# Designing a minibinder for a Desulfovibrionaceae cysteine-rich protein

The starting design is a 66-residue minibinder that lays a β-sheet and a helix against a cysteine-rich domain-containing protein from Desulfovibrionaceae.

Target, possibly a single domain: MKSTTGKLSDWVVKIACGRDLETQLQEVAATGQHGAPQMLRTMALAANGFAGAPQQADLALVFGCYRPFSTPNILREVAWILGRLGMAHTWLEKENCCGLPLLHQVASEDRPQMVEAAQGFVRGNSKAAAQKGASRLAYCCAGCAHVAKSVDADGDVSHNYILDVLLDALKGQSLRVNPLKVAYFEGCHTSYRRPFPQTSLNWSAYRQFLEGVEGLEVLDVAGGLCCKNQPDRIVAAALDGGVDALVCACSGCTVALRGAGQGKLRVMSYTELLARALGYEPAEL

Starting binder: MRKYRYKNMTIVLFKNPDGLYEIILKLRDPDTGKSKAIVDNIVKDKEKAEKYFEKLVEFFKKALDD

A model of the two together, with the target as the first chain:
């Protein structure tokens, strides 16, 4: 398969994507993981409270390849919220990458074959989840959720972005934060559009939910910016709004913008905001 | 505060404004010259933060040597 990897600017440029695309595909097929060895993933999961998965549950979490080591606090926030709401959950002992990093790299002439490979990876996760009694997968990575919904819409196990699961469970509850003015950054929609023509995530619902949180004032960051290519412009736009923090709906944007905002602007994930509204202290794990 | 640099990688461990221990790993993109954060972990316990920092150094140093 041909690759367009010569200009990747992500953390994976030299570690994961410096190898040819066929080698990357073979490693995902063999190990389930892209870009990080199983040992780093295992270490990160264990260090953050995910060493042993419950045997069975109706809801199974999919962490994504990068979340365990990149933004483990988001995983802890998710697990804490689910526990706070009494929602039993499990996760997969051997999780497959959704294939998004491969789909981003593949030349258009080879995209159909890569879509088939991603479908196989996603269906492998669905099968593993079903073997644990799960009817629902919840993805901690927005890109993973998008791919899964696009390639396996009619599968026996439903594919859900974690925000859909959490917001549905919180429907009808009164949420409150101490007075807080936030800039809201919805995410990098262009990255999700490239492999597929339409977004499969309900981005407007995530924004609208914040209107019901008492004490929260929300300013939207203008669209058309990319957290990977223009993180400083997003931070600057938030600072111009005079906000206490920038809230990101996407975990990849959260890490990128925390890095760019270091020393200037507090940046929190959407799940951190939800957890705080429910009484979470981020350091408790 | 701890800081480790190796090739295009910088890892810092610091106490953030909320009083928590935060680890940020950045890689400099060779094409643009800009550094981007790829790890951000926040923990209360200093010893856990230091162990996590050391594990990241171990892994990414080996990965950059490849």
């Amino acid at each position: 398969m041909k690759s367009t990897t010569g200009k990747l600017s992500d953390w994976v440029v030299k570690i994961a994507c410096g190898r040819d695309l066929e080698t990357q595909l073979q490693e995902v097929a063999a190990t389930g993981q892209h870009g990080a060895p199983q040992m780093l993933r295992t270490m990160a999961l264990a260090a953050n409270g995910f060493a042993g998965a419950p045997q069975q549950a109706d809801l199974a979490l999919v962490f994504g390849c990068y979340r365990p080591f990149s933004t483990p606090n988001i995983l802890r926030e998710v697990a804490w919220i689910l526990g706070r709401l009494g929602m039993a959950h499990t996760w997969l002992e051997k999780e497959n990458c959704c294939g998004l990093p491969l789909l981003h790299q593949v030349a258009s002439e080879d995209r159909p074959q890569m879509v088939e490979a991603a479908q196989g990876f996603v269906r492998g996760n669905s099968k593993a989840a079903a073997q644990k009694g799960a009817s629902r997968l919840a993805y901690c990575c927005a890109g993973c959720a998008h791919v899964a919904k696009s390639v396996d819409a009619d599968g026996d196990v439903s594919h859900n972005y974690i925000l859909d699961v959490l917001l549905d469970a919180l429907k009808g509850q009164s949420l409150r934060v101490n007075p807080l003015k936030v800039a809201y950054f919805e995410g990098c929609h262009t990255s999700y559009r490239r492999p597929f023509p339409q977004t499969s995530l309900n981005w407007s619902a995530y924004r609208q939910f914040l209107e019901g949180v008492e004490g929260l004032e929300v300013l939207d960051v203008a669209g058309g910016l990319c957290c990977k290519n223009q993180p400083d412009r997003i931070v600057a736009a938030a600072l111009d709004g005079g906000v206490d923090a920038l809230v990101c709906a996407c975990s990849g944007c959260t890490v990128a913008l925390r890095g760019a905002g270091q020393g200037k602007l507090r940046v929190m994930s959407y799940t951190e905001l939800l957890a705080r509204a429910l009484g979470y202290e981020p350091a408790e794990l | 505060m701890r800081k480790y640099r190796y090739k295009n990688m910088t890892i810092v461990l610091f106490k953030n404004p909320d009083g928590l221990y935060e680890i940020i790993l950045k890689l400099r993109d060779p094409d643009t010259g800009k550094s981007k954060a790829i790890v951000d972990n926040i923990v209360k316990d200093k010893e856990k933060a230091e162990k996590y920092f050391e594990k990241l150094v171990e892994f990414f140093k080996k990965a950059l040597d490849d």

All structures and outcomes here come from computation, and none has been measured in an experiment.

The binder's fourth strand runs along target residues F69 to R76, with binder D40 hydrogen-bonding backbone to backbone with S70 and forming a salt bridge with R258. The second and third strands face target G259 and Q262, while the helix covers a hydrophobic patch that includes target I15, L40, M43 and F69. Each variant is made from, and compared with, the best design so far.

## The helix and the fourth strand

The first variant combines K36Q, in the fourth strand, with F59W, in the helix, and is predicted to strengthen binding. F59 rested on target L40, whereas the larger tryptophan also reaches M39 and M43. Q36 gives up the lysine's hydrogen bonds to target S9 and K228, though it lies against K228. Broader hydrophobic coverage plausibly explains the gain, but the substitutions are not separated here. Both are carried forward.

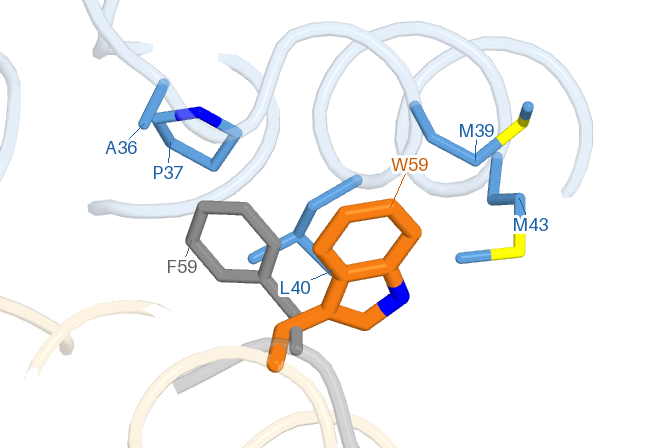
F59W beside target M39, L40 and M43, with the old side chain in gray, the new one in orange and target residues in blue. The close-ups each come from a single predicted structure, whose polar contacts are dashed; the description keeps to bonds found in a majority of the models.

A37P with D40L, both in the fourth strand, ranks far lower, and no reliable binding arrangement emerges. A37 had lain against target V255, and D40 had engaged S70 and R258. Proline lacks the backbone NH used in strand pairing, and leucine offers arginine no polar partner, so either could be responsible. The pair is discarded.

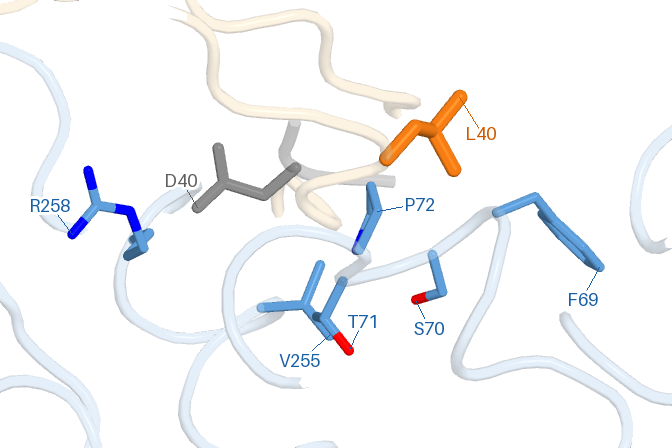
D40L laid onto the earlier design's pose, near target S70, V255 and R258.

## The sheet and its neighboring loops

F14I in the second strand and K26S in the third make a much poorer predicted binder, and neither is kept. F14 had rested on target Q262, while K26 lay against G259 and hydrogen-bonded to its backbone. Neither replacement holds a contact, probably because the smaller side chains fall short of the surface.

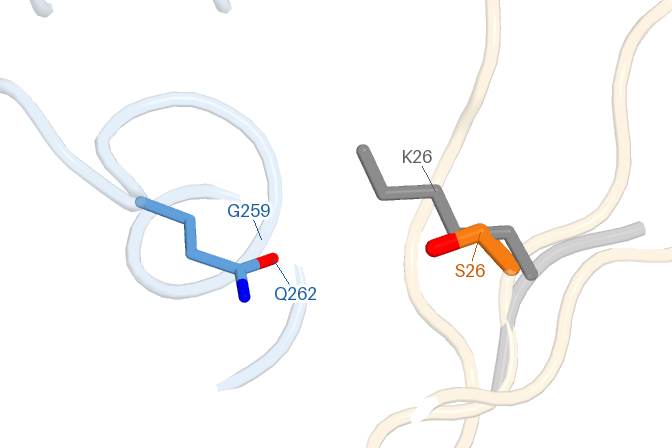
K26S with target G259 and Q262.

Pairing K26E with the fourth-strand substitution I38L is expected to reduce affinity sharply. L38 preserves the isoleucine's contact with target V12 and its backbone hydrogen bond to S70, and adds W11. E26, however, only grazes G259 and Q262. A carboxylate cannot donate a hydrogen bond to a backbone carbonyl, making position 26 the likelier cause. Both are dropped.

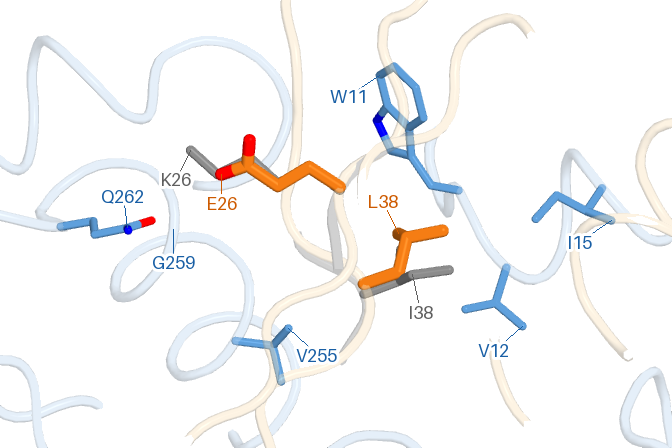
I38L and K26E among target W11, V12, G259 and Q262.

The next variant carries D29G in the third strand and K44R in the loop after the fourth. It is computed to be strongly unfavorable and is set aside. R44 settles against target L285, which the lysine only brushed, but G29 loses the aspartate's contact with W11. Binder L20 and I38 also lose contact with target A283 and V12, respectively. Glycine may loosen the strand, although its effect is not isolated.

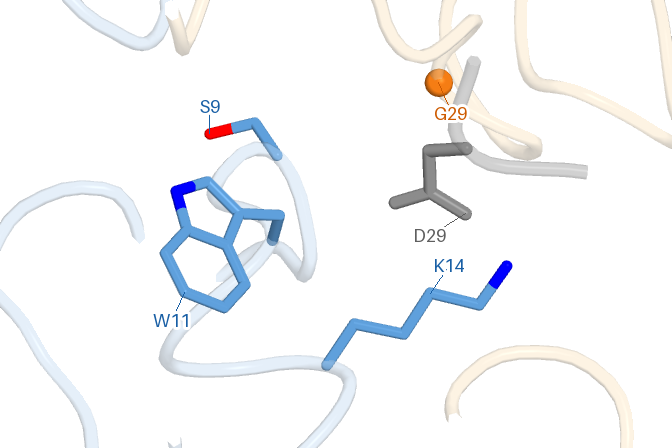
D29G near target S9, W11 and K14.

Introducing I24P in the third strand and P30A in the following loop ranks far lower, with no dependable model of the complex. I24 had packed against target Q262, whereas P30 had no lasting contact. Proline within a strand may disrupt the sheet, and removing one from a loop may add flexibility. Neither substitution is retained.

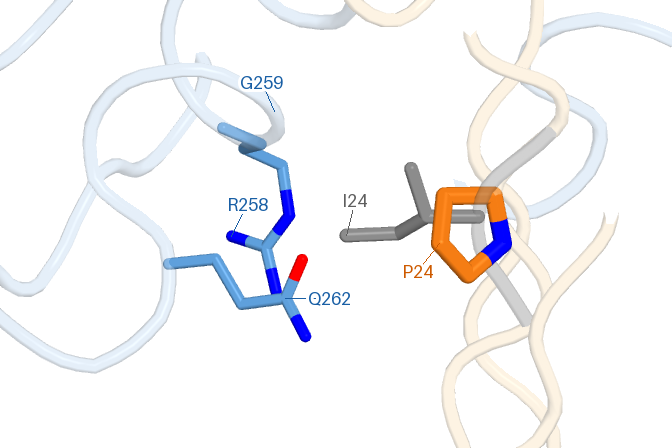
I24P laid onto the earlier design's pose, near target R258, G259 and Q262.

## The aromatic face of the helix

W59F together with F60Y is predicted to weaken binding, so W59 and F60 stay. The restored F59 touches target P37 and L40 but gives up M39 and M43. Y60 keeps the phenylalanine's contact with target I15 and loses F69. Binder I38 also loses its backbone hydrogen bond to target S70. Reduced coverage of the hydrophobic patch is a reasonable explanation.

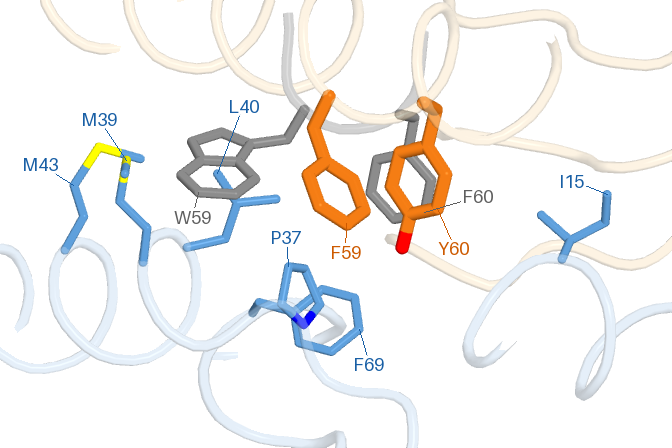
W59F and F60Y beside target I15, L40, M43 and F69.

When F60Y is paired with another helix substitution, L56I, the variant ranks lower and is not adopted. L56 had only a marginal contact with target L40, and I56 has no stable one. Y60 again loses F69. The recurrence suggests that a hydroxyl suits this nonpolar site poorly, although F60Y is never tested alone.

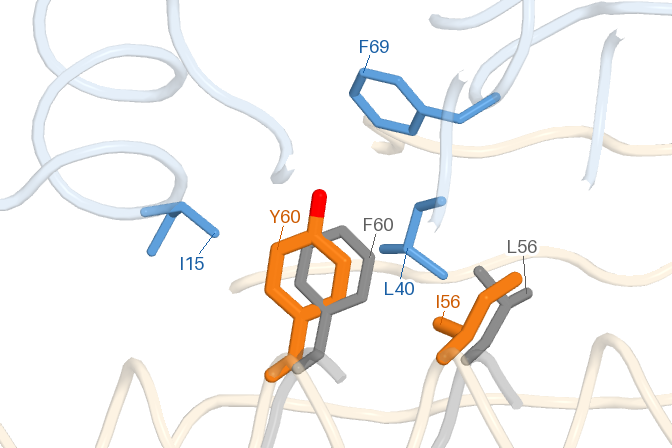
F60Y and L56I with target I15, L40 and F69.

## Contacts across the sheet and helix

K26V with K34T, in the fourth strand, gives a poorer predicted binder, and both lysines remain. T34 loses only a glancing contact with target N229, while V26 loses both the packing and the hydrogen bond at G259. Serine, glutamate and valine all fail to reproduce these interactions, suggesting that lysine's reach and terminal amine matter.

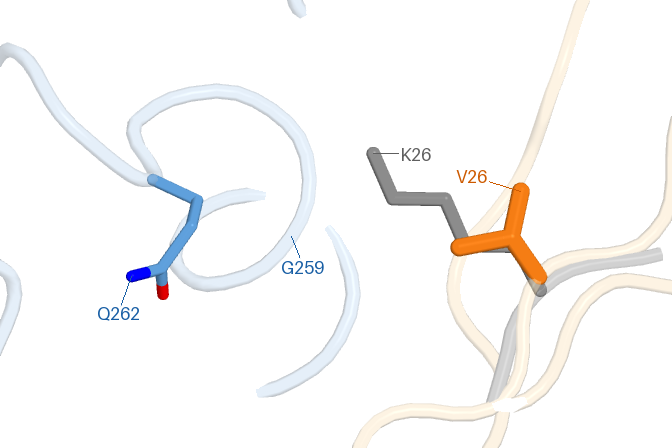
K26V with target G259 and Q262.

In the helix, Y52L plus F60D is computed to be highly unfavorable, leaving the binding mode uncertain. Y52 had been just within reach of target A44, but F60 had packed against I15 and F69. Placing a charge on this hydrophobic patch is probably costly, and the tyrosine's removal may contribute. The variant is abandoned.

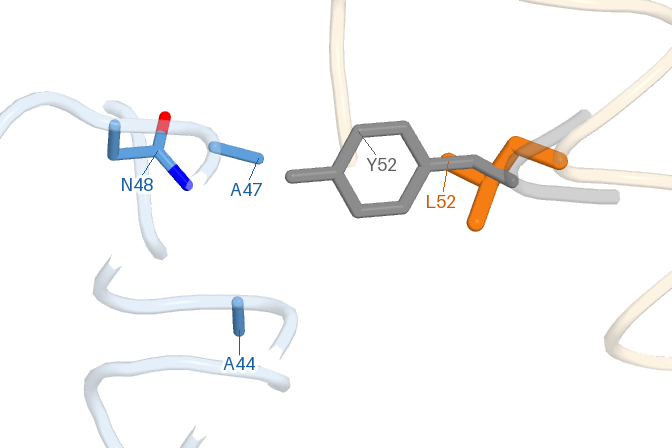
Y52L near target A44, A47 and N48.

Combining F14K with P30A ranks much lower and likewise yields no trustworthy complex, so neither is kept. The substitution at 14 removes the ring that lay on target Q262. Both replacements of F14 occur in poorer variants, but so does each use of P30A, and the blame cannot be assigned.

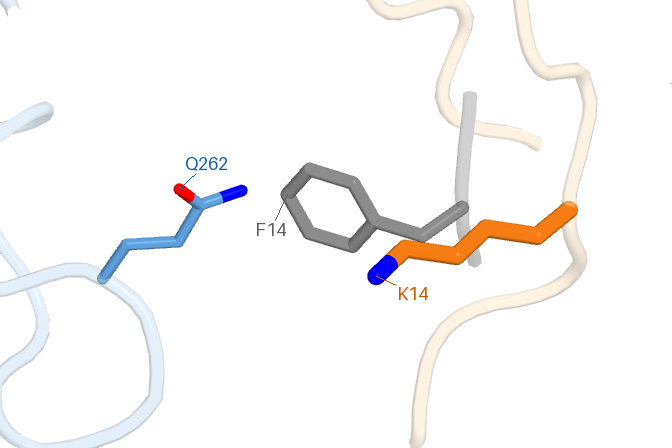
F14K beside target Q262.

E22S and R28Y, both in the third strand, are expected to reduce affinity greatly and are rejected. E22 formed a salt bridge with target R258, which serine scarcely reaches. Y28 loses the arginine's faint contact with target W11. Other contacts shift in both directions, but the missing charge pair is the most evident explanation.

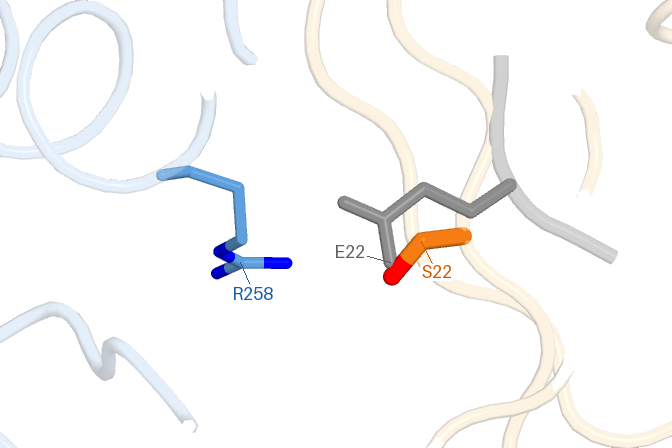
E22S beside target R258.

## Along the fourth strand

The variant carrying I38V and V43E is predicted to strengthen binding. V38 retains the contact with target V12 and the backbone hydrogen bond to S70. V43 had no persistent partner, whereas E43 forms a salt bridge with target R76. This added charge pair probably accounts for the gain, and both substitutions enter the best design so far.

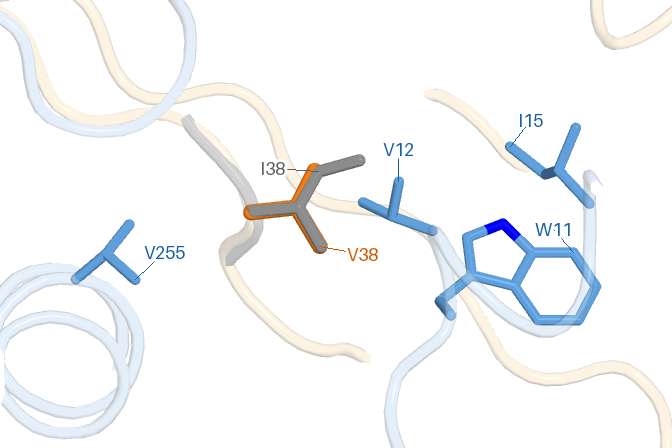
I38V among target W11, V12, I15 and V255.

Adding V39A and D40T ranks higher, and both are kept. A39 still packs against target F69, though no longer against S70. T40 preserves the backbone pairing with S70 and trades the R258 salt bridge for hydrogen bonds to R258 and the S70 backbone. Elsewhere, binder N16 and I24 gain contact with target R266 and R258, respectively, and K26 regains a hydrogen bond to Q262, while V38 and Y52 lose hydrogen bonds to the target backbone. Threonine's hydroxyl and preference for strands may help, but A39 could share the credit.

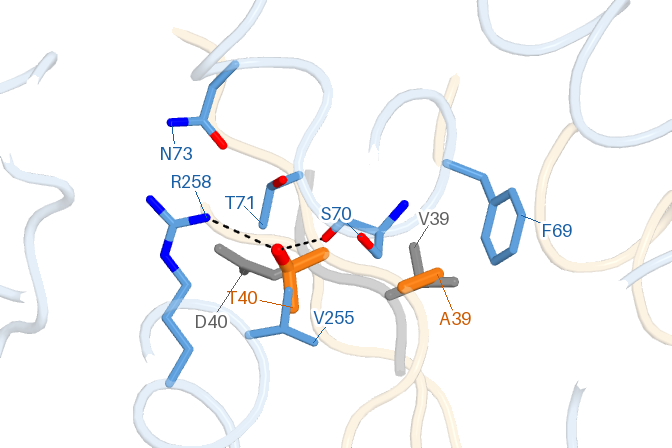
D40T and V39A with target F69, S70 and R258.

## The assembled interface

The best design overall carries K36Q, I38V, V39A, D40T, V43E and F59W. It ranks far higher than the starting design, and its interface is modelled with confidence.

Final binder: MRKYRYKNMTIVLFKNPDGLYEIILKLRDPDTGKSQAVATNIEKDKEKAEKYFEKLVEWFKKALDD

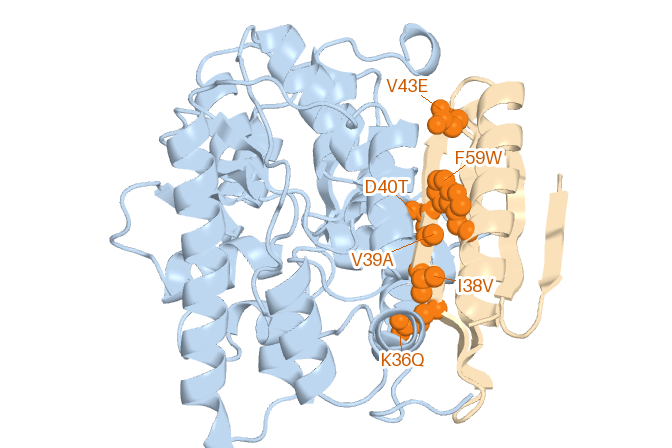
The final complex, with the target in pale blue, the binder in pale orange and side chains that differ from the start as orange spheres.

## What the target asks of a binder

Because substitutions came in pairs, preferences at single positions are inferences. On the binder's helix, the predictions favor large aromatic side chains: tryptophan at 59 over target L40 and M43, and phenylalanine at 60 against F69. They favor an intact fourth strand paired with target S70, with compact nonpolar residues at 38 and 39 and a small hydrogen-bonding residue such as threonine at 40.

Around this core, they favor glutamates at binder positions 22 and 43, for target R258 and R76, and lysine at 26 to reach the G259 backbone. Binder F14 and I24 against target Q262, and D29 against W11, are best retained. The predictions disfavor proline or glycine at the strand positions tried, a hydroxyl or negative charge at 60, and shorter or acidic replacements for K26.